User: The target is a pentatricopeptide repeat-containing protein from Brassiceae: MTLAPLLKLCLHSGYVWASEAVHGYACKIGLDSDEFVGGGLVNIYLKFGKVKEGRVLFEEMPERDVVLWNLMLKAYLDMGFKEEAVELSSAFHRSGLYPNETTLRLLDRVSGDDSEGDK

The starting nanobody, numbered sequentially along the chain, is: QVQLVESGGGLVQAGDSLRLSCAASGRTISRYTMAWFRQAPGKEREFVAAIDASGRNTYYADSVRGRFTISKDNAKNTVNLRMNSLKSEDTAIYYCAATRFALLINVDQEPWYRYWGQGTQVTVSS

The predicted pose of the binder on its target:
Amino acid sequence: MTLAPLLKLCLHSGYVWASEAVHGYACKIGLDSDEFVGGGLVNIYLKFGKVKEGRVLFEEMPERDVVLWNLMLKAYLDMGFKEEAVELSSAFHRSGLYPNETTLRLLDRVSGDDSEGDK
Amino acid sequence: QVQLVESGGGLVQAGDSLRLSCAASGRTISRYTMAWFRQAPGKEREFVAAIDASGRNTYYADSVRGRFTISKDNAKNTVNLRMNSLKSEDTAIYYCAATRFALLINVDQEPWYRYWGQGTQVTVSS
């Protein structure tokens, strides 16, 4: 995908306005739901704090892997959006995907058990 | 952090009964779904039985239903597996596992279990 390298450059360079232009062009040509383009756009939106925009695109993607779910969960938790994190964890349970170790640690944070050393 | 230690394994003959125990430490198991999984030589680990946090709901693999009973003792912080009418195909390493994230639809799915014991060997001779 030719857009994926440009999205990575946008992320590394900090040009958030360019990512919105790339998102608009991707929608125009029908690539916004492509796995690489869509996932890259979600990641860019989240890295620049545009969590609502990232969530909208996340919901529009036809396929989402566990890494993308973890990205969304972590973003909500890091920004203090606990209600959104709880809602997303419920959606993950219904997704049919298996968690990885990162997922389980994030789910501990959702439940309020954010210390792995707690007894 | 939950530490799990299984005991009660051994060599028995077909038709015998055996009781496995899993001692938990670090946290009380009252908030956890507890499960037993087993792994026979050369096979993938498979679900055996689970009991939910409340202790009221139990779940069994079809291969063991009616023969095995899972129970939970919150006061002793243990979970037990009573195995009756043992068969040679029950030969395996039995693992205790715990999670706070089990629902009915995933209670038998290994990746949802966060804490695991080292296992105890059960060998059933014919």

Reply: All structures and effects described here come from computation, not from experiment.

User: What happens if nanobody Pro111 goes to Leu and Trp112 to Val?

Reply: Computed binding goes down. In the starting design, these CDR3 residues share a target patch: Pro111 rests on Tyr98 and Pro99, and Trp112 on Phe92, His93 and Pro99. The variant has no reliable pose, but valine plausibly covers too little of this ring-rich surface.

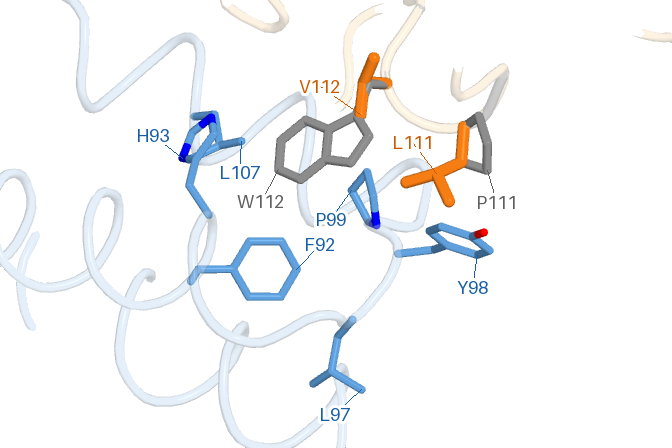
Trp112 to Val and Pro111 to Leu, overlaid on the earlier pose near Phe92, His93 and Tyr98, with old side chains gray, new ones orange and target residues blue. The close-ups each come from a single predicted structure, whose polar contacts are dashed; the text counts only contacts that most of the models share.

User: From the start again, how about Arg27 to Glu, Arg100 to Ser, Phe101 to Asp and Arg114 to Lys?

Reply: Predicted affinity falls. Arg27 in CDR1 and Arg100 in CDR3 form salt bridges with target Asp113, while Arg114 forms one with target Asp108. The new placement is uncertain, though adding two acids near these aspartates may cause repulsion.

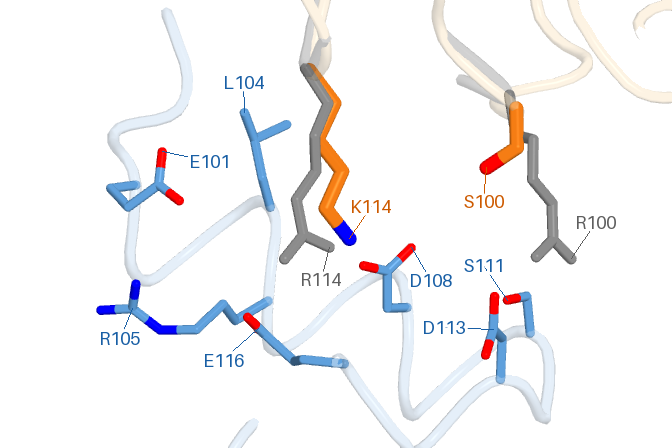
Arg114 to Lys and Arg100 to Ser, overlaid near target Asp108 and Asp113.

User: And Arg27 to Trp, Arg100 to Leu, Phe101 to Lys and Pro111 to Met?

Reply: Computed binding goes down sharply, and the start remains the running best. Both salt bridges to target Asp113 lose their arginines, and the ring lying against target Leu107 and Asp108 is removed. Without a dependable pose, these losses cannot be weighed separately.

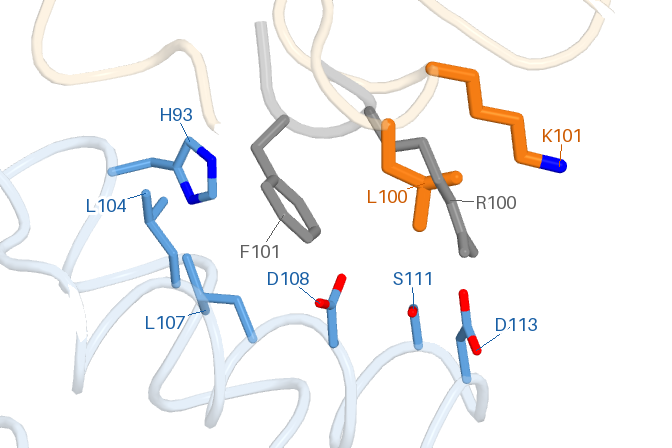
Phe101 to Lys and Arg100 to Leu, overlaid near target Leu107 and Asp113.

User: What about Phe101 to Asn, Ala102 to Leu, Leu103 to Val and Arg114 to Leu?

Reply: Predicted affinity rises, making this the running best. The pose shifts. Asn101 keeps the main-chain hydrogen bond to target His93 and adds bonds to the backbone of target Leu107 and Val110, a job suited to its small amide. Val103 still packs against that histidine, and Leu102 grazes it. Leu114 gives up a salt bridge but lies across target Leu104, Arg105 and Asp108.

Elsewhere, nanobody Tyr32 and Tyr115 gain hydrogen bonds to target Asp108, Asn106 gains one to the target's His93 backbone, and Pro111 leaves target Pro99. The four mutations share the credit.

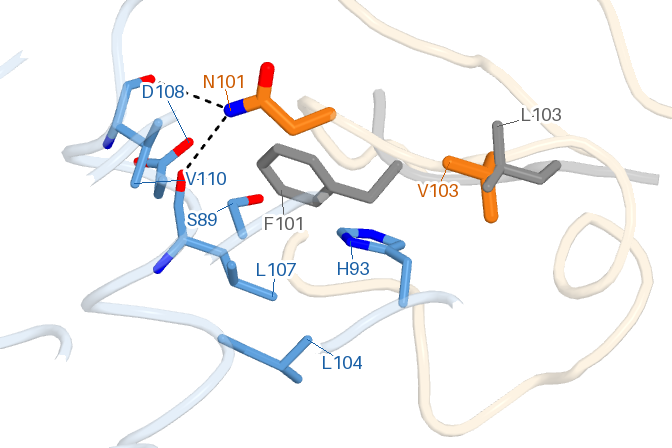
Phe101 to Asn and Leu103 to Val, near target His93, Leu107 and Val110.

User: On that design, what do Leu102 to Arg, Asn106 to Leu and Leu114 to Glu do?

Reply: They bring a large fall in predicted affinity, with no trustworthy pose. Leucine cannot replace Asn106's side-chain hydrogen bonding, and Glu114 would put a negative charge beside target Asp108.

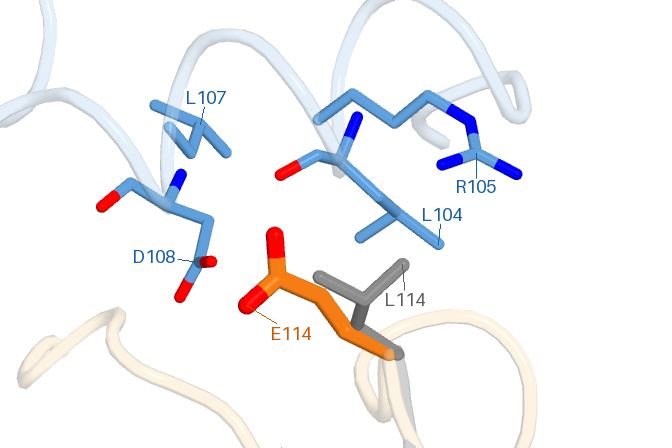
Leu114 to Glu, overlaid near target Leu104, Arg105 and Asp108.

User: How does the next round go, with Arg31 to Leu and Pro111 to Trp?

Reply: Computed binding goes a long way down. Arg31 in CDR1 only brushes target Ser111, Ser115 and Glu116, while Pro111 sits against target Tyr98. Tryptophan may be too bulky there, but the variant's position is unresolved.

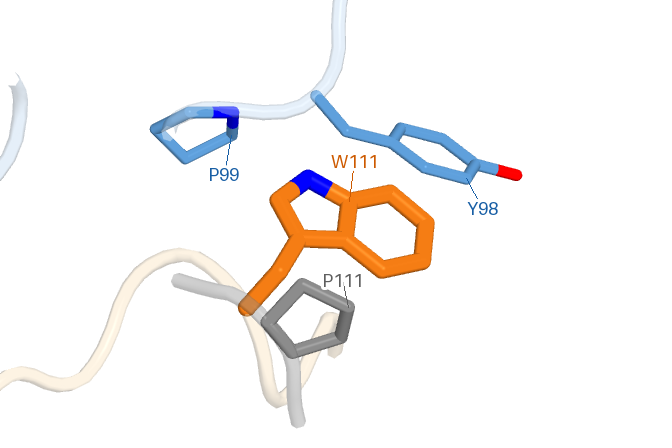
Pro111 to Trp, beside target Tyr98 and Pro99.

User: Suppose Arg31 goes to Ile, Arg100 to Pro and Leu114 to Trp?

Reply: Predicted affinity falls steeply. Both arginines touch the target only lightly, but proline could distort CDR3, and tryptophan may not fit leucine's place on target Leu104. No clear pose emerges to check either idea.

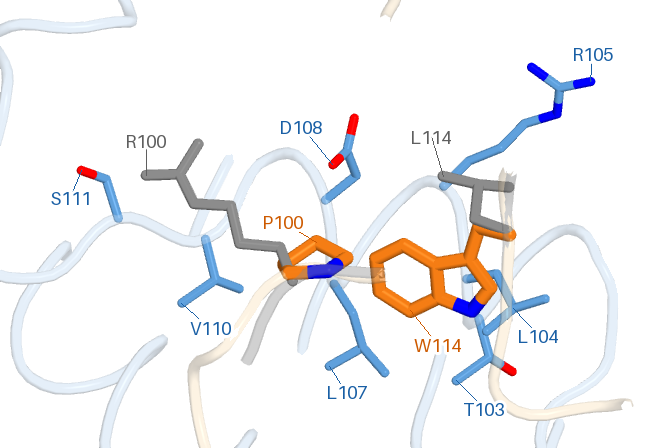
Leu114 to Trp and Arg100 to Pro, overlaid near target Leu104, Asp108 and Ser111.

User: What of Arg31 to Ser, Asn101 to Phe, Leu102 to Ala and Asn106 to Tyr?

Reply: Computed binding goes down heavily, leaving no settled pose. Two of these restore starting residues, yet the set removes both asparagines that bond to the target's backbone. Aromatic rings are probably poor substitutes for those compact amides.

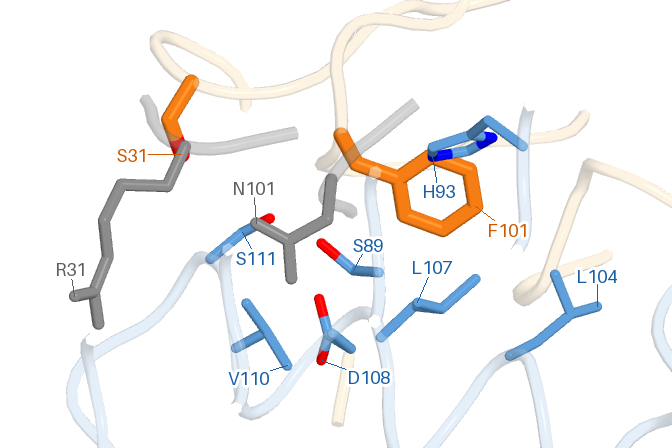
Asn101 to Phe and Arg31 to Ser, near target His93, Leu107 and Val110.

User: And Thr28 to Val, Arg31 to Ser, Asn101 to Gly and Leu114 to Gln?

Reply: Predicted affinity falls. Gly101 keeps the main-chain bond to target His93 but, lacking a side chain, loses those to target Leu107 and Val110. Gln114 reaches only target Leu104, and neither Val28 nor Ser31 makes steady contact. At target Asp108, nanobody Arg100 gains a salt bridge while Tyr32 loses its hydrogen bond. The thinner contacts at positions 101 and 114 likely contribute.

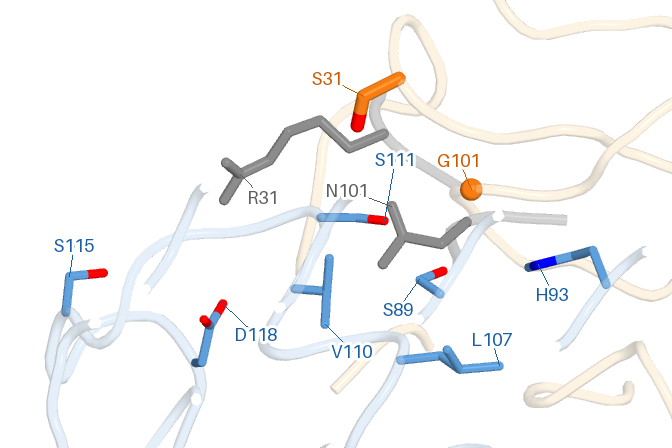
Asn101 to Gly and Arg31 to Ser, near target His93, Leu107 and Ser111.

User: What follows from Tyr32 to Ser with Arg100 to Lys?

Reply: Computed binding goes far down. Serine is probably too short to make Tyr32's bond to target Asp108, and lysine keeps arginine's charge with fewer hydrogen-bond donors. The pose is too uncertain to say which matters.

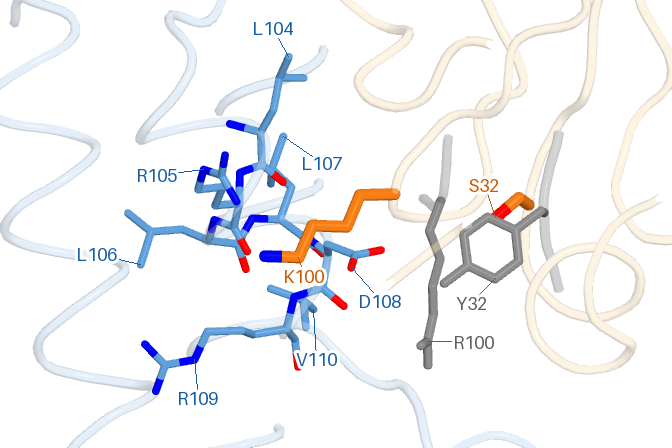
Arg100 to Lys and Tyr32 to Ser, overlaid near target Asp108 and Val110.

User: How about Arg31 to Leu with Tyr115 to Asp?

Reply: The fall in predicted affinity is large, and no pose is convincing. Tyr115 in CDR3 hydrogen-bonds to target Asp108, which aspartate would tend to repel. Losing Arg31 also removes a positive charge near target Glu116.

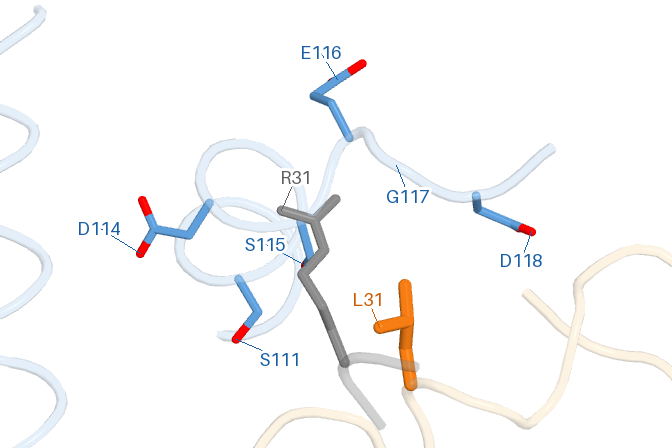
Arg31 to Leu, near target Ser111, Ser115 and Glu116.

User: What about Tyr32 to Trp, Asn101 to Asp, Pro111 to Ile and Tyr115 to Lys?

Reply: Computed binding goes down markedly, without a reliable placement. Both tyrosines that bond to target Asp108 are replaced. Asp101 resembles asparagine in shape, but its side chain cannot donate hydrogen bonds to backbone carbonyls.

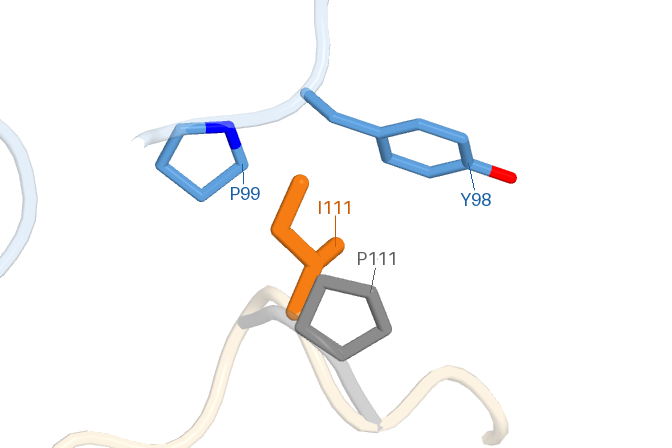
Pro111 to Ile, overlaid beside target Tyr98 and Pro99.

User: And Leu102 to Pro, Gln109 to Leu and Leu114 to Lys?

Reply: Predicted affinity falls a great deal. Gln109 packs against target Tyr98, and Leu114 against target Leu104 and Arg105. Lysine might be repelled by that arginine, or proline might bend the loop, but no firm pose tells us.

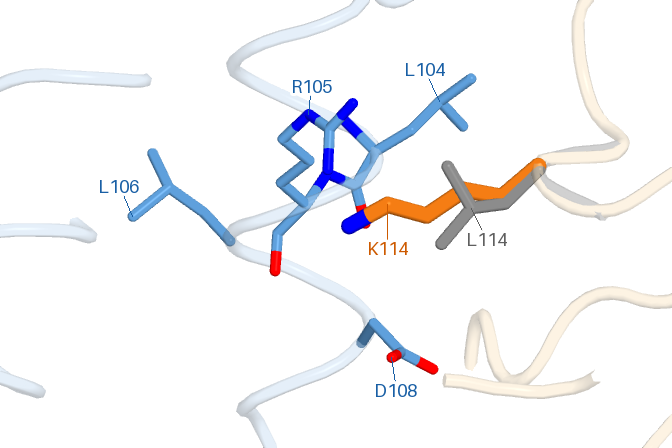
Leu114 to Lys, overlaid near target Leu104, Arg105 and Asp108.

User: What do Arg27 to Asn, Asn101 to Ser and Tyr115 to Ala give?

Reply: Computed binding goes down sharply, and the pose is undetermined. Arg27 only skims target Gly117 in the running best. However, serine may not reach Asn101's partners, and alanine cannot make Tyr115's bond to target Asp108.

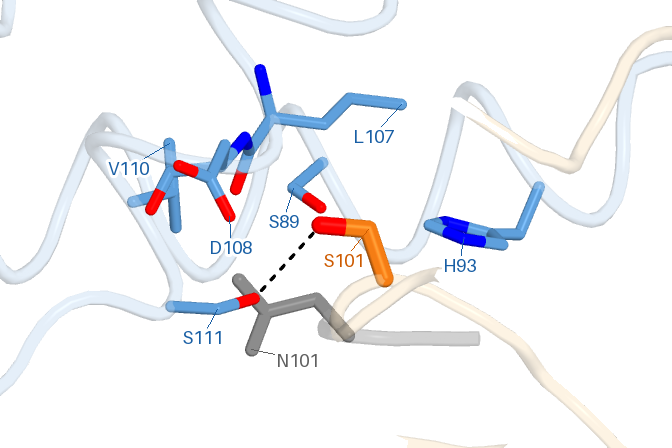
Asn101 to Ser, near target His93, Leu107 and Val110.

User: How do Arg31 to Lys, Arg100 to Ser and Leu114 to Phe fare?

Reply: Predicted affinity falls substantially. The two arginines make only glancing contacts, so suspicion leans toward the rigid ring replacing Leu114 on target Leu104. With no dependable pose, that remains a guess.

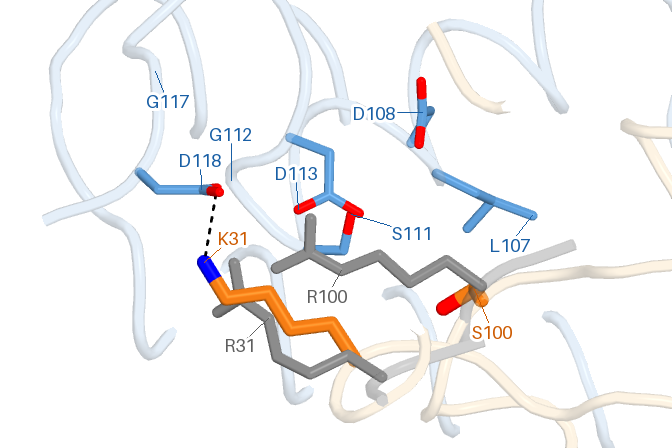
Arg31 to Lys and Arg100 to Ser, near target Asp108, Ser111 and Asp118.

User: And Arg27 to Asn with Trp112 to Arg?

Reply: Computed binding goes far down, so round four's design stays the running best. Trp112 covers target Phe92, His93, Pro99 and Leu107. The variant cannot be placed with confidence, but a charged chain seems ill suited to that largely nonpolar patch.

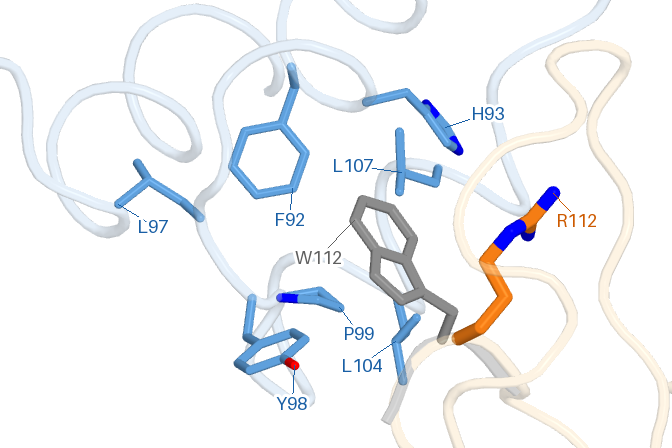
Trp112 to Arg, overlaid near target Phe92, His93, Pro99 and Leu107.

User: What about Ala53 to Lys with Arg100 to Ser?

Reply: Predicted affinity rises, and both mutations enter the running best. Where Arg100 touched lightly, Ser100 hydrogen-bonds to target Asp108 and, through its main chain, to target Ser111. Nanobody Asn101 gains another bond to target His93 and packs on target Leu107, but loses its bond to target Val110. Nanobody Tyr32 and Asn106 lose their bonds too.

Position 53 in CDR2 makes no steady contact before or after, so contacts do not explain its role. Ser100 also appears in two rejected variants, suggesting that context matters.

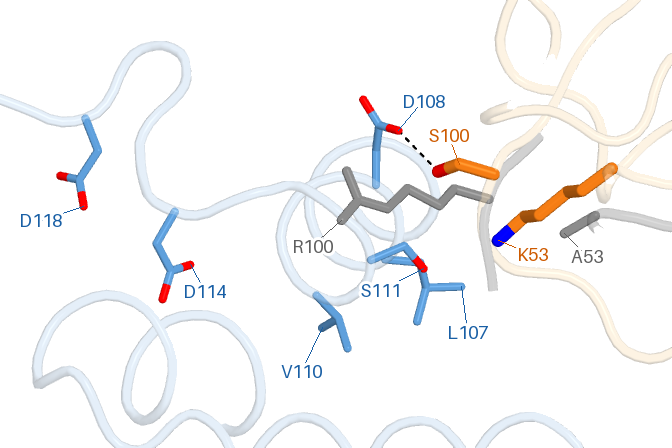
Arg100 to Ser and Ala53 to Lys, with target Asp108, Ser111 and Asp118.

User: From there, what do Ser100 to Arg, Ile105 to Glu and Pro111 to Val do?

Reply: Computed binding goes up, giving a new running best. The restored Arg100 keeps the main-chain bond to target Ser111, bonds to the target's Asp108 backbone, and forms salt bridges with target Asp108 and Asp118. Its length and charge suit this acidic stretch, though the mutations are not tested separately. Val111 rests on target Tyr98 as proline did, position 105 still has no steady contact, and nanobody Tyr115 loses its bond to target Asp108.

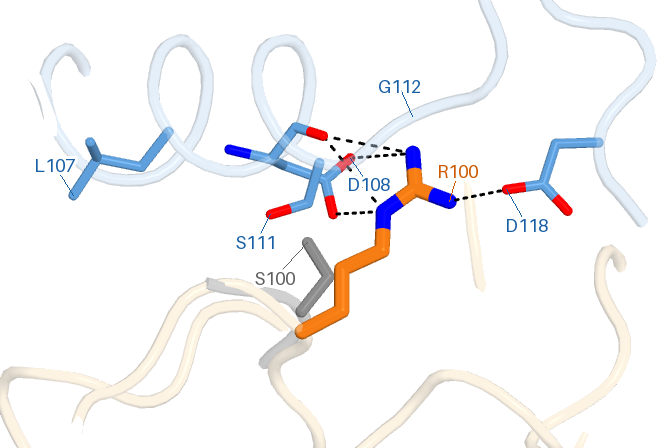
Ser100 to Arg, near target Asp108, Ser111 and Asp118.

User: Which design is best overall?

Reply: The one from that last round: QVQLVESGGGLVQAGDSLRLSCAASGRTISRYTMAWFRQAPGKEREFVAAIDKSGRNTYYADSVRGRFTISKDNAKNTVNLRMNSLKSEDTAIYYCAATRNLVLENVDQEVWYLYWGQGTQVTVSS

It carries Ala53 to Lys, Phe101 to Asn, Ala102 to Leu, Leu103 to Val, Ile105 to Glu, Pro111 to Val and Arg114 to Leu. Its predicted affinity is far above the start's, with moderate confidence in the modelled interface.

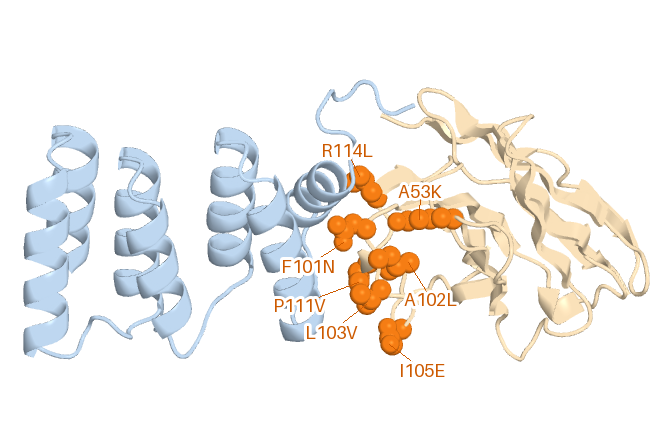
The final complex, with the target pale blue, the nanobody pale orange and side chains that differ from the start as orange spheres.

User: What does this target want from a binder?

Reply: The predictions favor nonpolar cover on one side: Trp112 over target Phe92, His93 and Pro99, Val103 against target His93, a compact residue at 111 on target Tyr98, and Leu114 across target Leu104, Arg105 and Asp108. In the middle, they favor Asn101, whose amide can bond to target His93, Ser111 and the Leu107 backbone. The acidic side suits arginines: in the final model, Arg100 pairs with target Asp108 and Asp118, and Arg27 with target Asp108 and Glu116, while nanobody Thr28 packs on target Lys119.

They disfavor replacing Trp112 or Asn101, large rings at 111 or 114, and acids facing target Asp108. Every round changes several residues at once, so each of these preferences is an inference.